The target is a bacterial addiction module toxin of the HicA family.

Target sequence: MIEPLRNVPVRKLIRALERDGFLYRRLKGSQRVYRHPDGRRVVIHYHHGGDTLPAGTLRQILSATNWNEDDLRRLGLIE

Starting binder sequence: MSEETIKKAAQVLVEAGIASAESAYRMVSMIADENPDATEEELINFIKDNVKESPEAARNYFKKMQ

The two are predicted to dock like this:
Amino acid sequence: MIEPLRNVPVRKLIRALERDGFLYRRLKGSQRVYRHPDGRRVVIHYHHGGDTLPAGTLRQILSATNWNEDDLRRLGLIE
Amino acid sequence: MSEETIKKAAQVLVEAGIASAESAYRMVSMIADENPDATEEELINFIKDNVKESPEAARNYFKKMQ
Repeated sequence: MIEPLRNVPVRKLIRALERDGFLYRRLKGSQRVYRHPDGRRVVIHYHHGGDTLPAGTLRQILSATNWNEDDLRRLGLIE
Repeated sequence: MSEETIKKAAQVLVEAGIASAESAYRMVSMIADENPDATEEELINFIKDNVKESPEAARNYFKKMQ
């Protein structure tokens, strides 16, 4: 599941989080904390929106979101 | 962070038409708890920036909160 995401820039991943109802909540530092009203919490560390993310980070994000393959297609992250 | 500060920041969301007073207060309270060393100015500017730069993201958040 993470292989199609390895070439996705982090800005596209952030847009997917926002479409799925997450909102950025950290005021300071390089880490981005995104919270969903249902309690899900995603932490992303990046410097530039064009960066891609390491596989370990992608696994953490997929675990934190509980996105399945249908979610990934719906959010435009995979075909 | 004081109740007055949280209400002040939440009012930004209310005046933008993005959230009810109750839901805005709840969201801003969570942000304040997650950022205990933030100043009032930093919190208010953060909320204003979200409304200005990411209004659709803010609307989606509150849509899911209901």

Every structure and every effect on binding described here comes from computation, not from measurement.

What happens if the binder takes Met27Ile, Glu34Arg, Ala38Ser and Tyr61Gln together? The candidate scores below the starting sequence and cannot be placed reliably on the target. Glu34 had paired with target Arg35, while Tyr61 lay against target Leu23, His36 and Pro37 and hydrogen-bonded to Arg25. Reversing that charge and removing that ring are both plausible costs, though the four mutations cannot be separated.

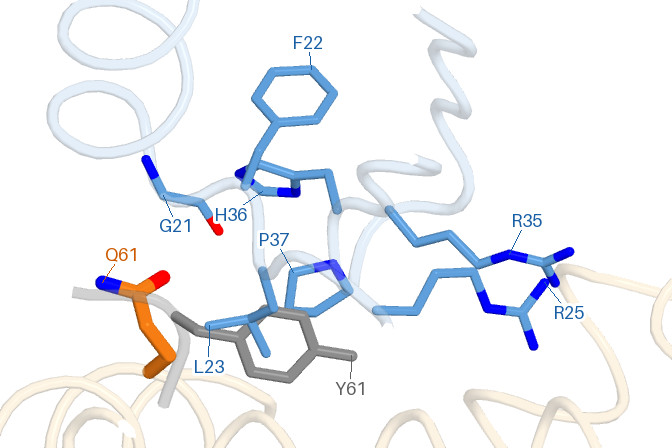
Tyr61Gln, with the old side chain in gray, the new one in orange, and target residues including Leu23, Arg25, His36 and Pro37 in blue. These views use one predicted model apiece and draw its polar contacts as dashes; the text goes by what most predictions agree on, which may be fewer bonds.

How do Glu42Asp and Tyr61Trp fare? They are predicted to be harmful, and the binding geometry becomes uncertain. Aspartate may be too short to keep Glu42's salt bridge to target Lys28, while tryptophan is bulkier than tyrosine and lacks its hydroxyl. Keeping a residue's chemical class does not guarantee keeping its fit.

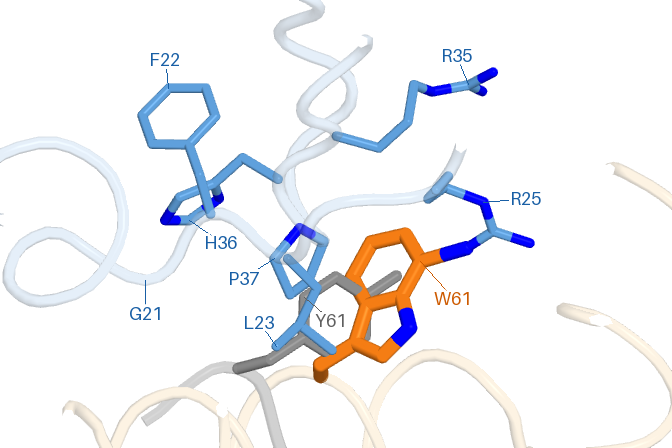
Tyr61Trp beside target Leu23, Arg25, His36 and Pro37.

What about Met27Val and Ile31Leu, both in the binder's second helix? This candidate is a poorer predicted binder. The original side chains rest on target Leu23 and Arg25, respectively. Both replacements are still hydrophobic, which suggests that length and branching matter, but there is no dependable model of their contacts.

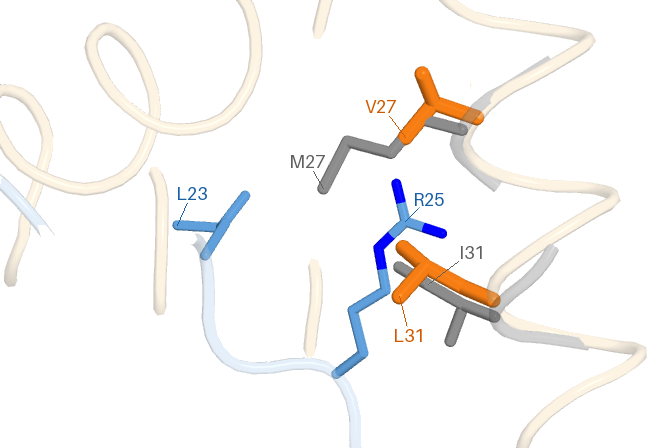
Met27Val and Ile31Leu, overlaid on the parent's pose near target Leu23 and Arg25.

What does Asp37Leu do in the loop after that helix? Its predicted effect is negative, so the starting design remains the parent sequence. Asp37 only grazes target Lys28, and the candidate has no trustworthy pose. Losing a negative charge near that lysine, or disturbing the loop, might be responsible.

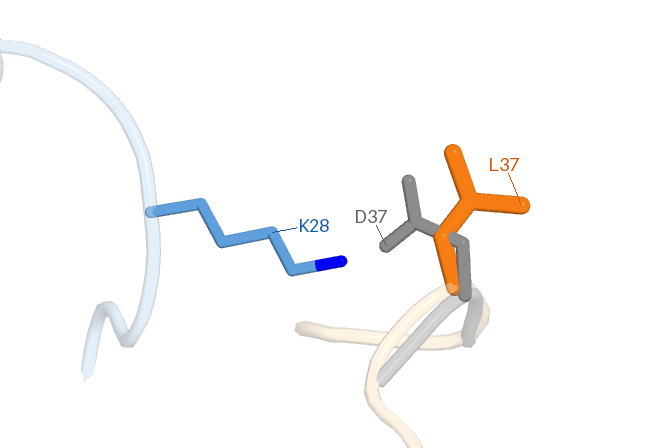
Asp37Leu, superimposed on the parent's pose beside target Lys28.

How does Met27Leu perform alone? It is predicted to be helpful, and the candidate becomes the parent sequence. The leucine touches target Leu23 more lightly than methionine did, while binder Glu34 now settles against target Arg25. The benefit may therefore be indirect, since the contact at position 27 does not explain it.

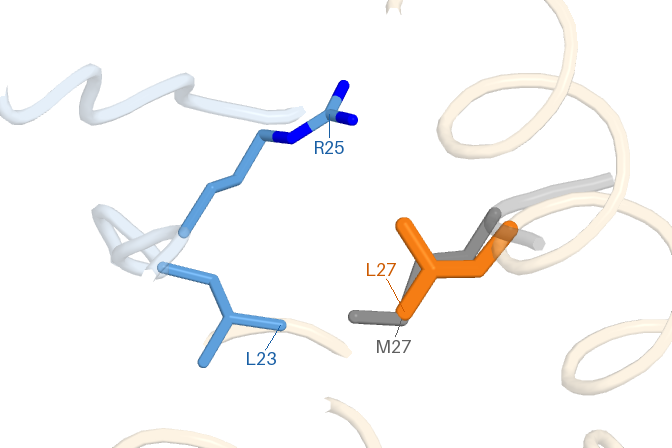
Met27Leu with target Leu23 and Arg25.

What follows from adding Arg26Lys and Met30Glu in the same helix? The pair is expected to enhance affinity, and both are carried forward. Met30 only brushed target Arg25, whereas Glu30 forms a salt bridge with it. Binder position 26 has no lasting contact before or after, so the new charge pair is the likelier explanation, although it is not tested alone.

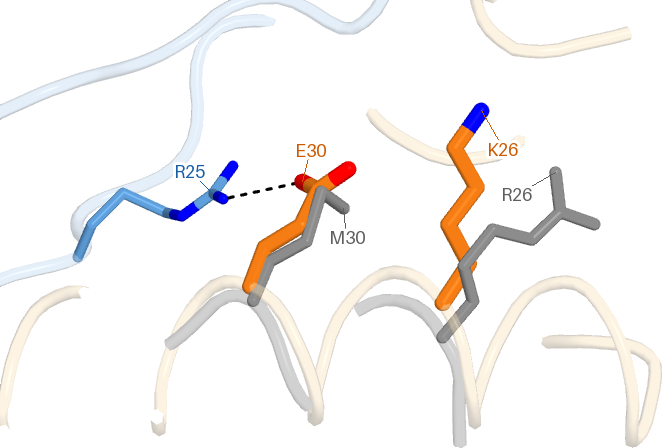
Arg26Lys and Met30Glu with target Arg25.

Suppose the binder next takes Glu30Tyr and Glu34Asp: how does it compare? It scores far below the parent sequence. Tyr30 leans on target Arg35 instead of pairing with Arg25. Asp34 bridges to target Arg35 and Arg41, but gives up Glu34's contacts with Arg25 and its backbone hydrogen bond to target Arg26. Arg25 thus loses both acidic partners, and the new contacts apparently cannot compensate.

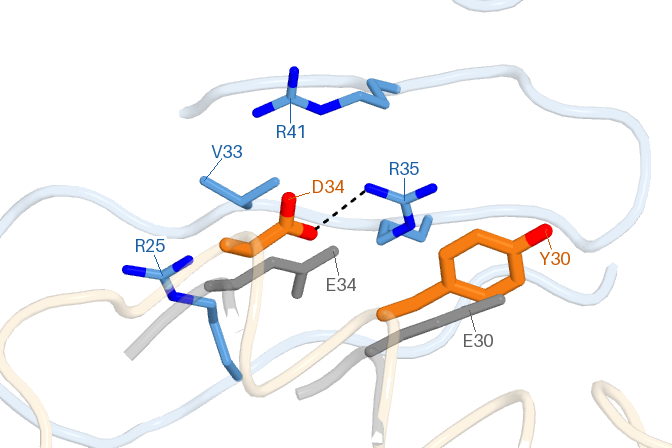
Glu30Tyr and Glu34Asp among target Arg25, Val33, Arg35 and Arg41.

What is the effect of Ser54Lys, in the loop before the binder's fourth helix? It is predicted to be harmless but no real gain, and is not kept. Serine made no stable contact, while lysine lies along target Glu18 and forms a salt bridge with it. It also approaches target Arg32, whose like charge may cancel the attraction.

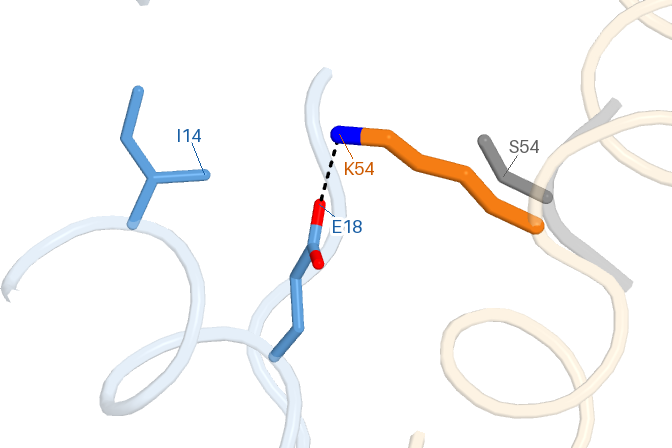
Ser54Lys near target Ile14 and Glu18.

Where do Leu27Met, Glu30Asp, Ala58Leu and Tyr61Phe lead? Together they are expected to reduce affinity. Leu58 gains packing against target Leu23, but target Arg25 loses its contact with binder position 27, its salt bridge to position 30 and its hydrogen bond to position 61. Phe61 also leaves target His36, and binder Glu34 and Phe46 shed contacts. The loosened hold around Arg25 probably outweighs the added packing.

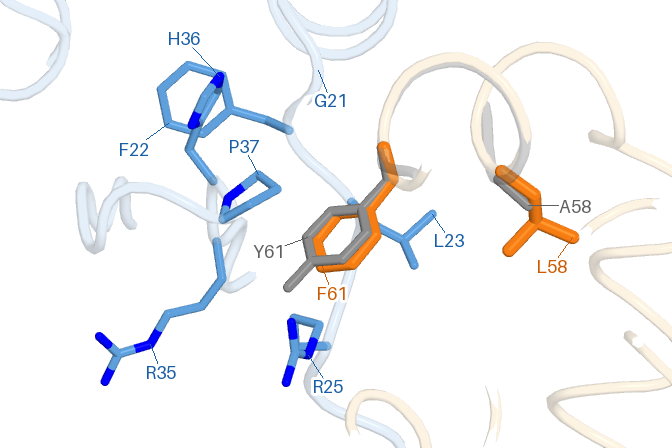
Tyr61Phe and Ala58Leu with target residues including Leu23, Arg25, His36 and Pro37.

And Ala58Leu by itself? This candidate is a better predicted binder and takes over as the parent sequence. From the fourth helix, alanine hardly reaches target Leu23, whereas leucine sits against it, presumably burying more nonpolar surface. A useful mutation can be hidden within an unfavorable combination.

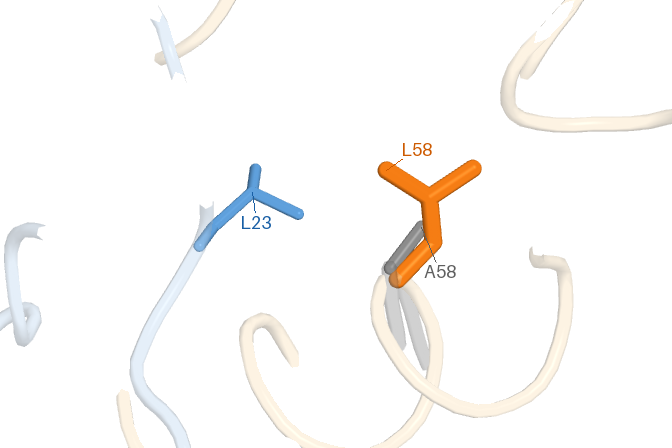
Ala58Leu next to target Leu23.

How does the binder respond to Leu27Lys? The predicted effect is strongly negative, with no reliable bound arrangement. In the current parent sequence, binder Leu27 rests on target Leu23 and Arg25. Lysine would put a positive charge beside a hydrophobic side chain and an arginine, probably suiting neither.

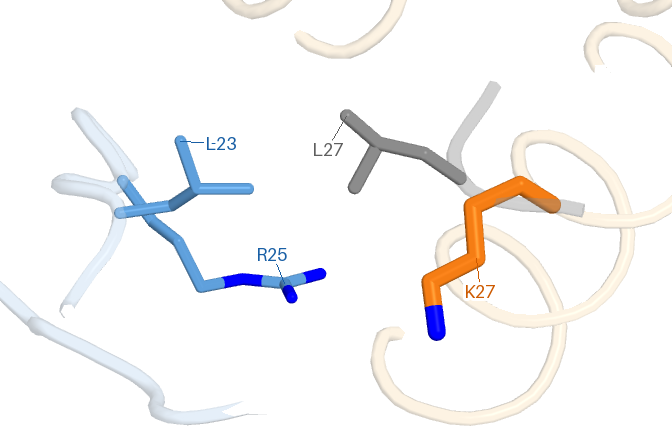
Leu27Lys with target Leu23 and Arg25.

What comes of combining Asn35Arg with Ala57Lys? The candidate is a much poorer predicted binder, and its placement is unresolved. In its loop, Asn35 had hydrogen-bonded to the backbone of target Arg25 and Leu27, a role suited to a short amide. Ala57 had fitted against target Glu18. Long side chains may be hard to accommodate at either site, even where the charges look complementary.

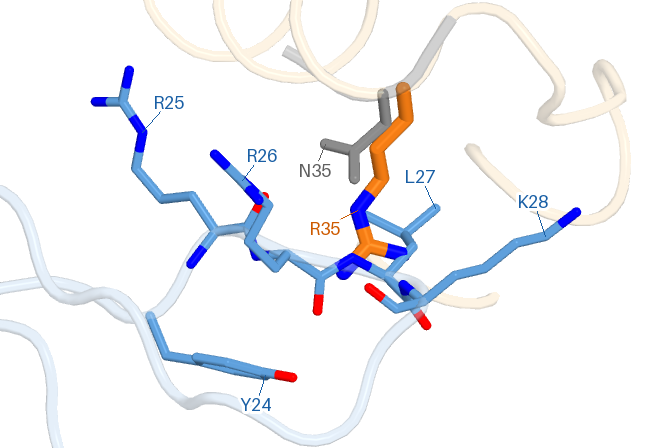
Asn35Arg, laid onto the parent's pose along target Tyr24 through Lys28.

What does Glu34Arg do on its own? It is predicted to be very harmful. Glu34 forms salt bridges with target Arg25 and Arg35, so an arginine here would face two like charges. No convincing pose emerges, but exchanging attraction for repulsion is the natural inference.

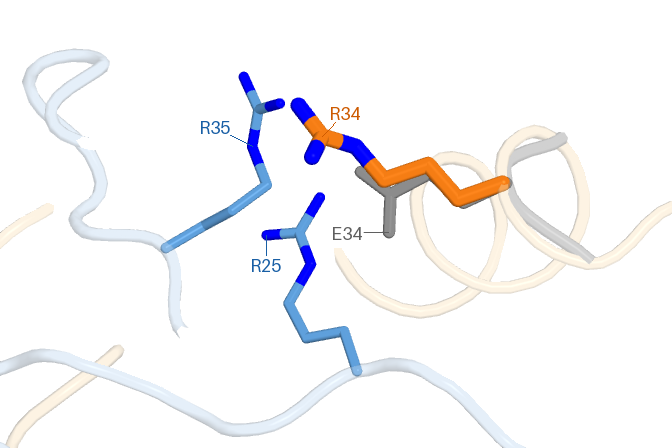
Glu34Arg, overlaid on the parent's pose with target Arg25 and Arg35.

How do Glu30Asp and Asn50Gln work together? The candidate scores above the parent sequence and replaces it. In the third helix, Gln50 hydrogen-bonds to the backbone of target Tyr24, where the shorter asparagine had no persistent contact. Meanwhile, Asp30 loses the salt bridge to target Arg25, and binder Leu27 slips off that arginine. The new hydrogen bond may more than repay these losses.

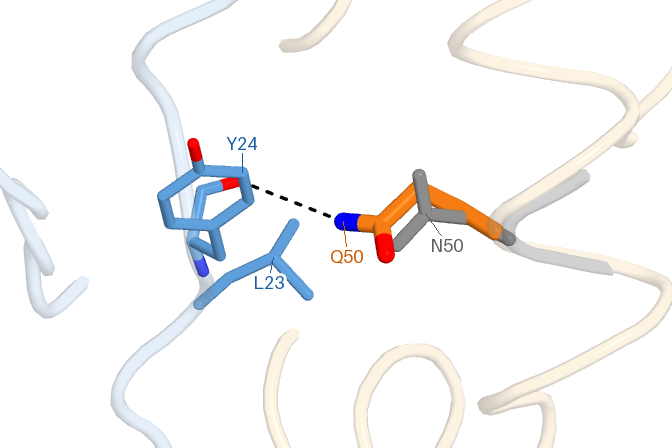
Asn50Gln beside target Leu23 and Tyr24.

What if the fourth helix takes Ala57Ile and Leu58Phe? These mutations are expected to reduce affinity sharply. Ile57 touches target Leu23 as well as Glu18, Phe58 stays on Leu23, and binder Lys64 gains a salt bridge to target Asp20. However, binder Phe46, Gln50 and Tyr61 lose contacts with target Arg25, Tyr24 and His36, respectively. The combined bulk seems to shift the binder across the site.

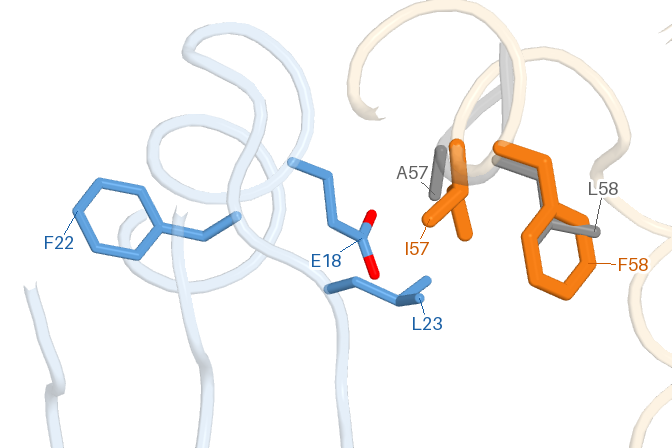
Ala57Ile and Leu58Phe with target Glu18, Phe22 and Leu23.

How does a candidate with Asp30Glu, Asp33Glu, Ser54Lys and Leu58Phe compare? The predicted effect is positive, and all four enter the parent sequence. Glu30 restores the salt bridge to target Arg25, Lys54 pairs with target Glu18, and Phe58 lies on target Leu23. Glu33 makes no consistent contact, and Gln50 loses its hydrogen bond. No single mutation can take the credit, but phenylalanine appears acceptable when the neighboring Ala57 stays small.

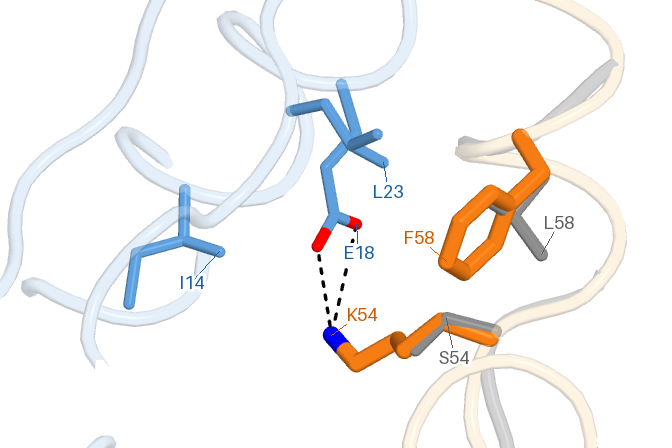
Ser54Lys and Leu58Phe near target Ile14, Glu18 and Leu23.

What about Met65Tyr, near the binder's C-terminus? It scores below the parent sequence. Both side chains rest against target Pro37, so the contacts do not explain the difference, particularly as aromatic rings often pack well against proline.

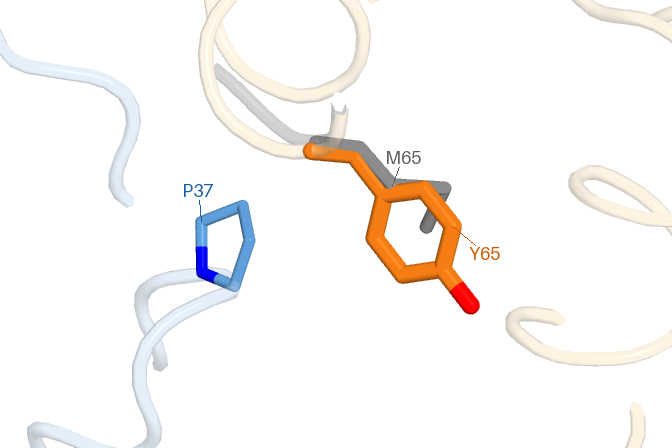
Met65Tyr beside target Pro37.

What results from Ser2Arg, Glu30Asp, Phe46Glu and Lys54Asp? The combination is predicted to be very harmful. Arg2 stays out of steady contact, while binder positions 30 and 34 both lose their salt bridges to target Arg25. Glu46 still touches target Tyr24 and Leu27, but puts a charge where a nonpolar ring had been. Asp54 pairs with target Arg15 yet sits near the like-charged Glu18. Any of these interface changes could contribute.

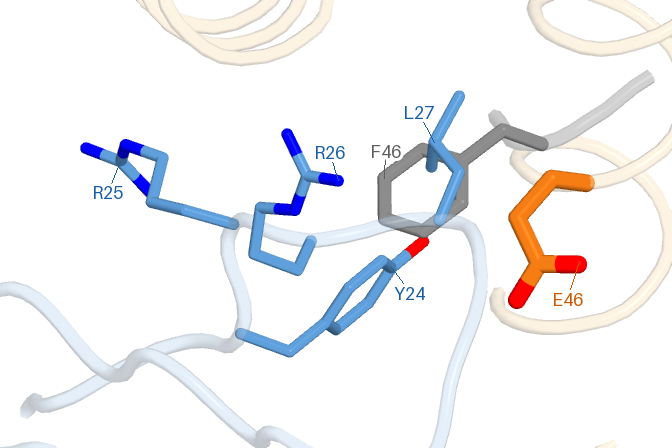
Phe46Glu with target Tyr24, Arg25, Arg26 and Leu27.

The best design overall is therefore the parent sequence formed by adding Asp30Glu, Asp33Glu, Ser54Lys and Leu58Phe. Relative to the start it carries Arg26Lys, Met27Leu, Met30Glu, Asp33Glu, Asn50Gln, Ser54Lys and Ala58Phe. It is a far better predicted binder, with a confidently modelled interface.

Final binder sequence: MSEETIKKAAQVLVEAGIASAESAYKLVSEIAEENPDATEEELINFIKDQVKEKPEAFRNYFKKMQ

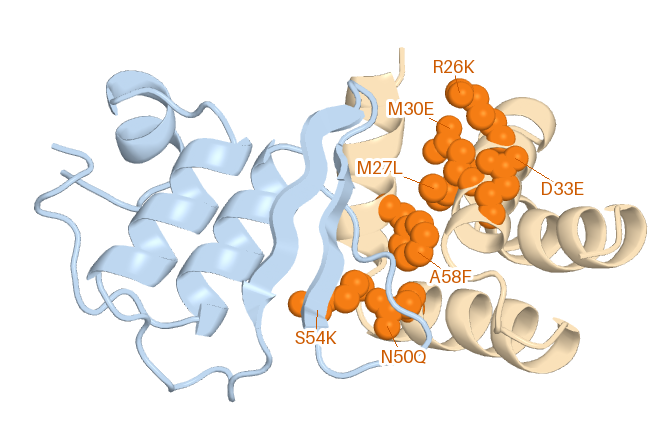
The final complex, with the target in pale blue, the binder in pale orange, and side chains that differ from the start as orange spheres.

Against this target, the predictions favor acidic side chains facing Arg25 and Arg35, alongside hydrophobic cover for Leu23. Binder Glu34 serves both arginines, and Glu30 reaches Arg25 better than aspartate does, although that bridge can be traded away. Around target Leu23, they favor leucine at binder position 27, leucine or phenylalanine at 58, and Tyr61, which combines ring packing with a hydrogen bond to target Arg25.

The favored designs also keep binder Asn35 on the target backbone, Glu42 and Asp37 near target Lys28, Phe46 against target Tyr24 and Leu27, Met65 on target Pro37, and a small Ala57 by target Glu18, with Lys54 an optional partner for that glutamate. The evidence for binder positions 30, 35, 42, 46, 57 and 61 comes only from combined mutations and is less certain. The predictions argue most clearly against positive charge at binder positions 27 and 34, and more tentatively against enlarging 57 and 58 together or stripping target Arg25 of several partners at once.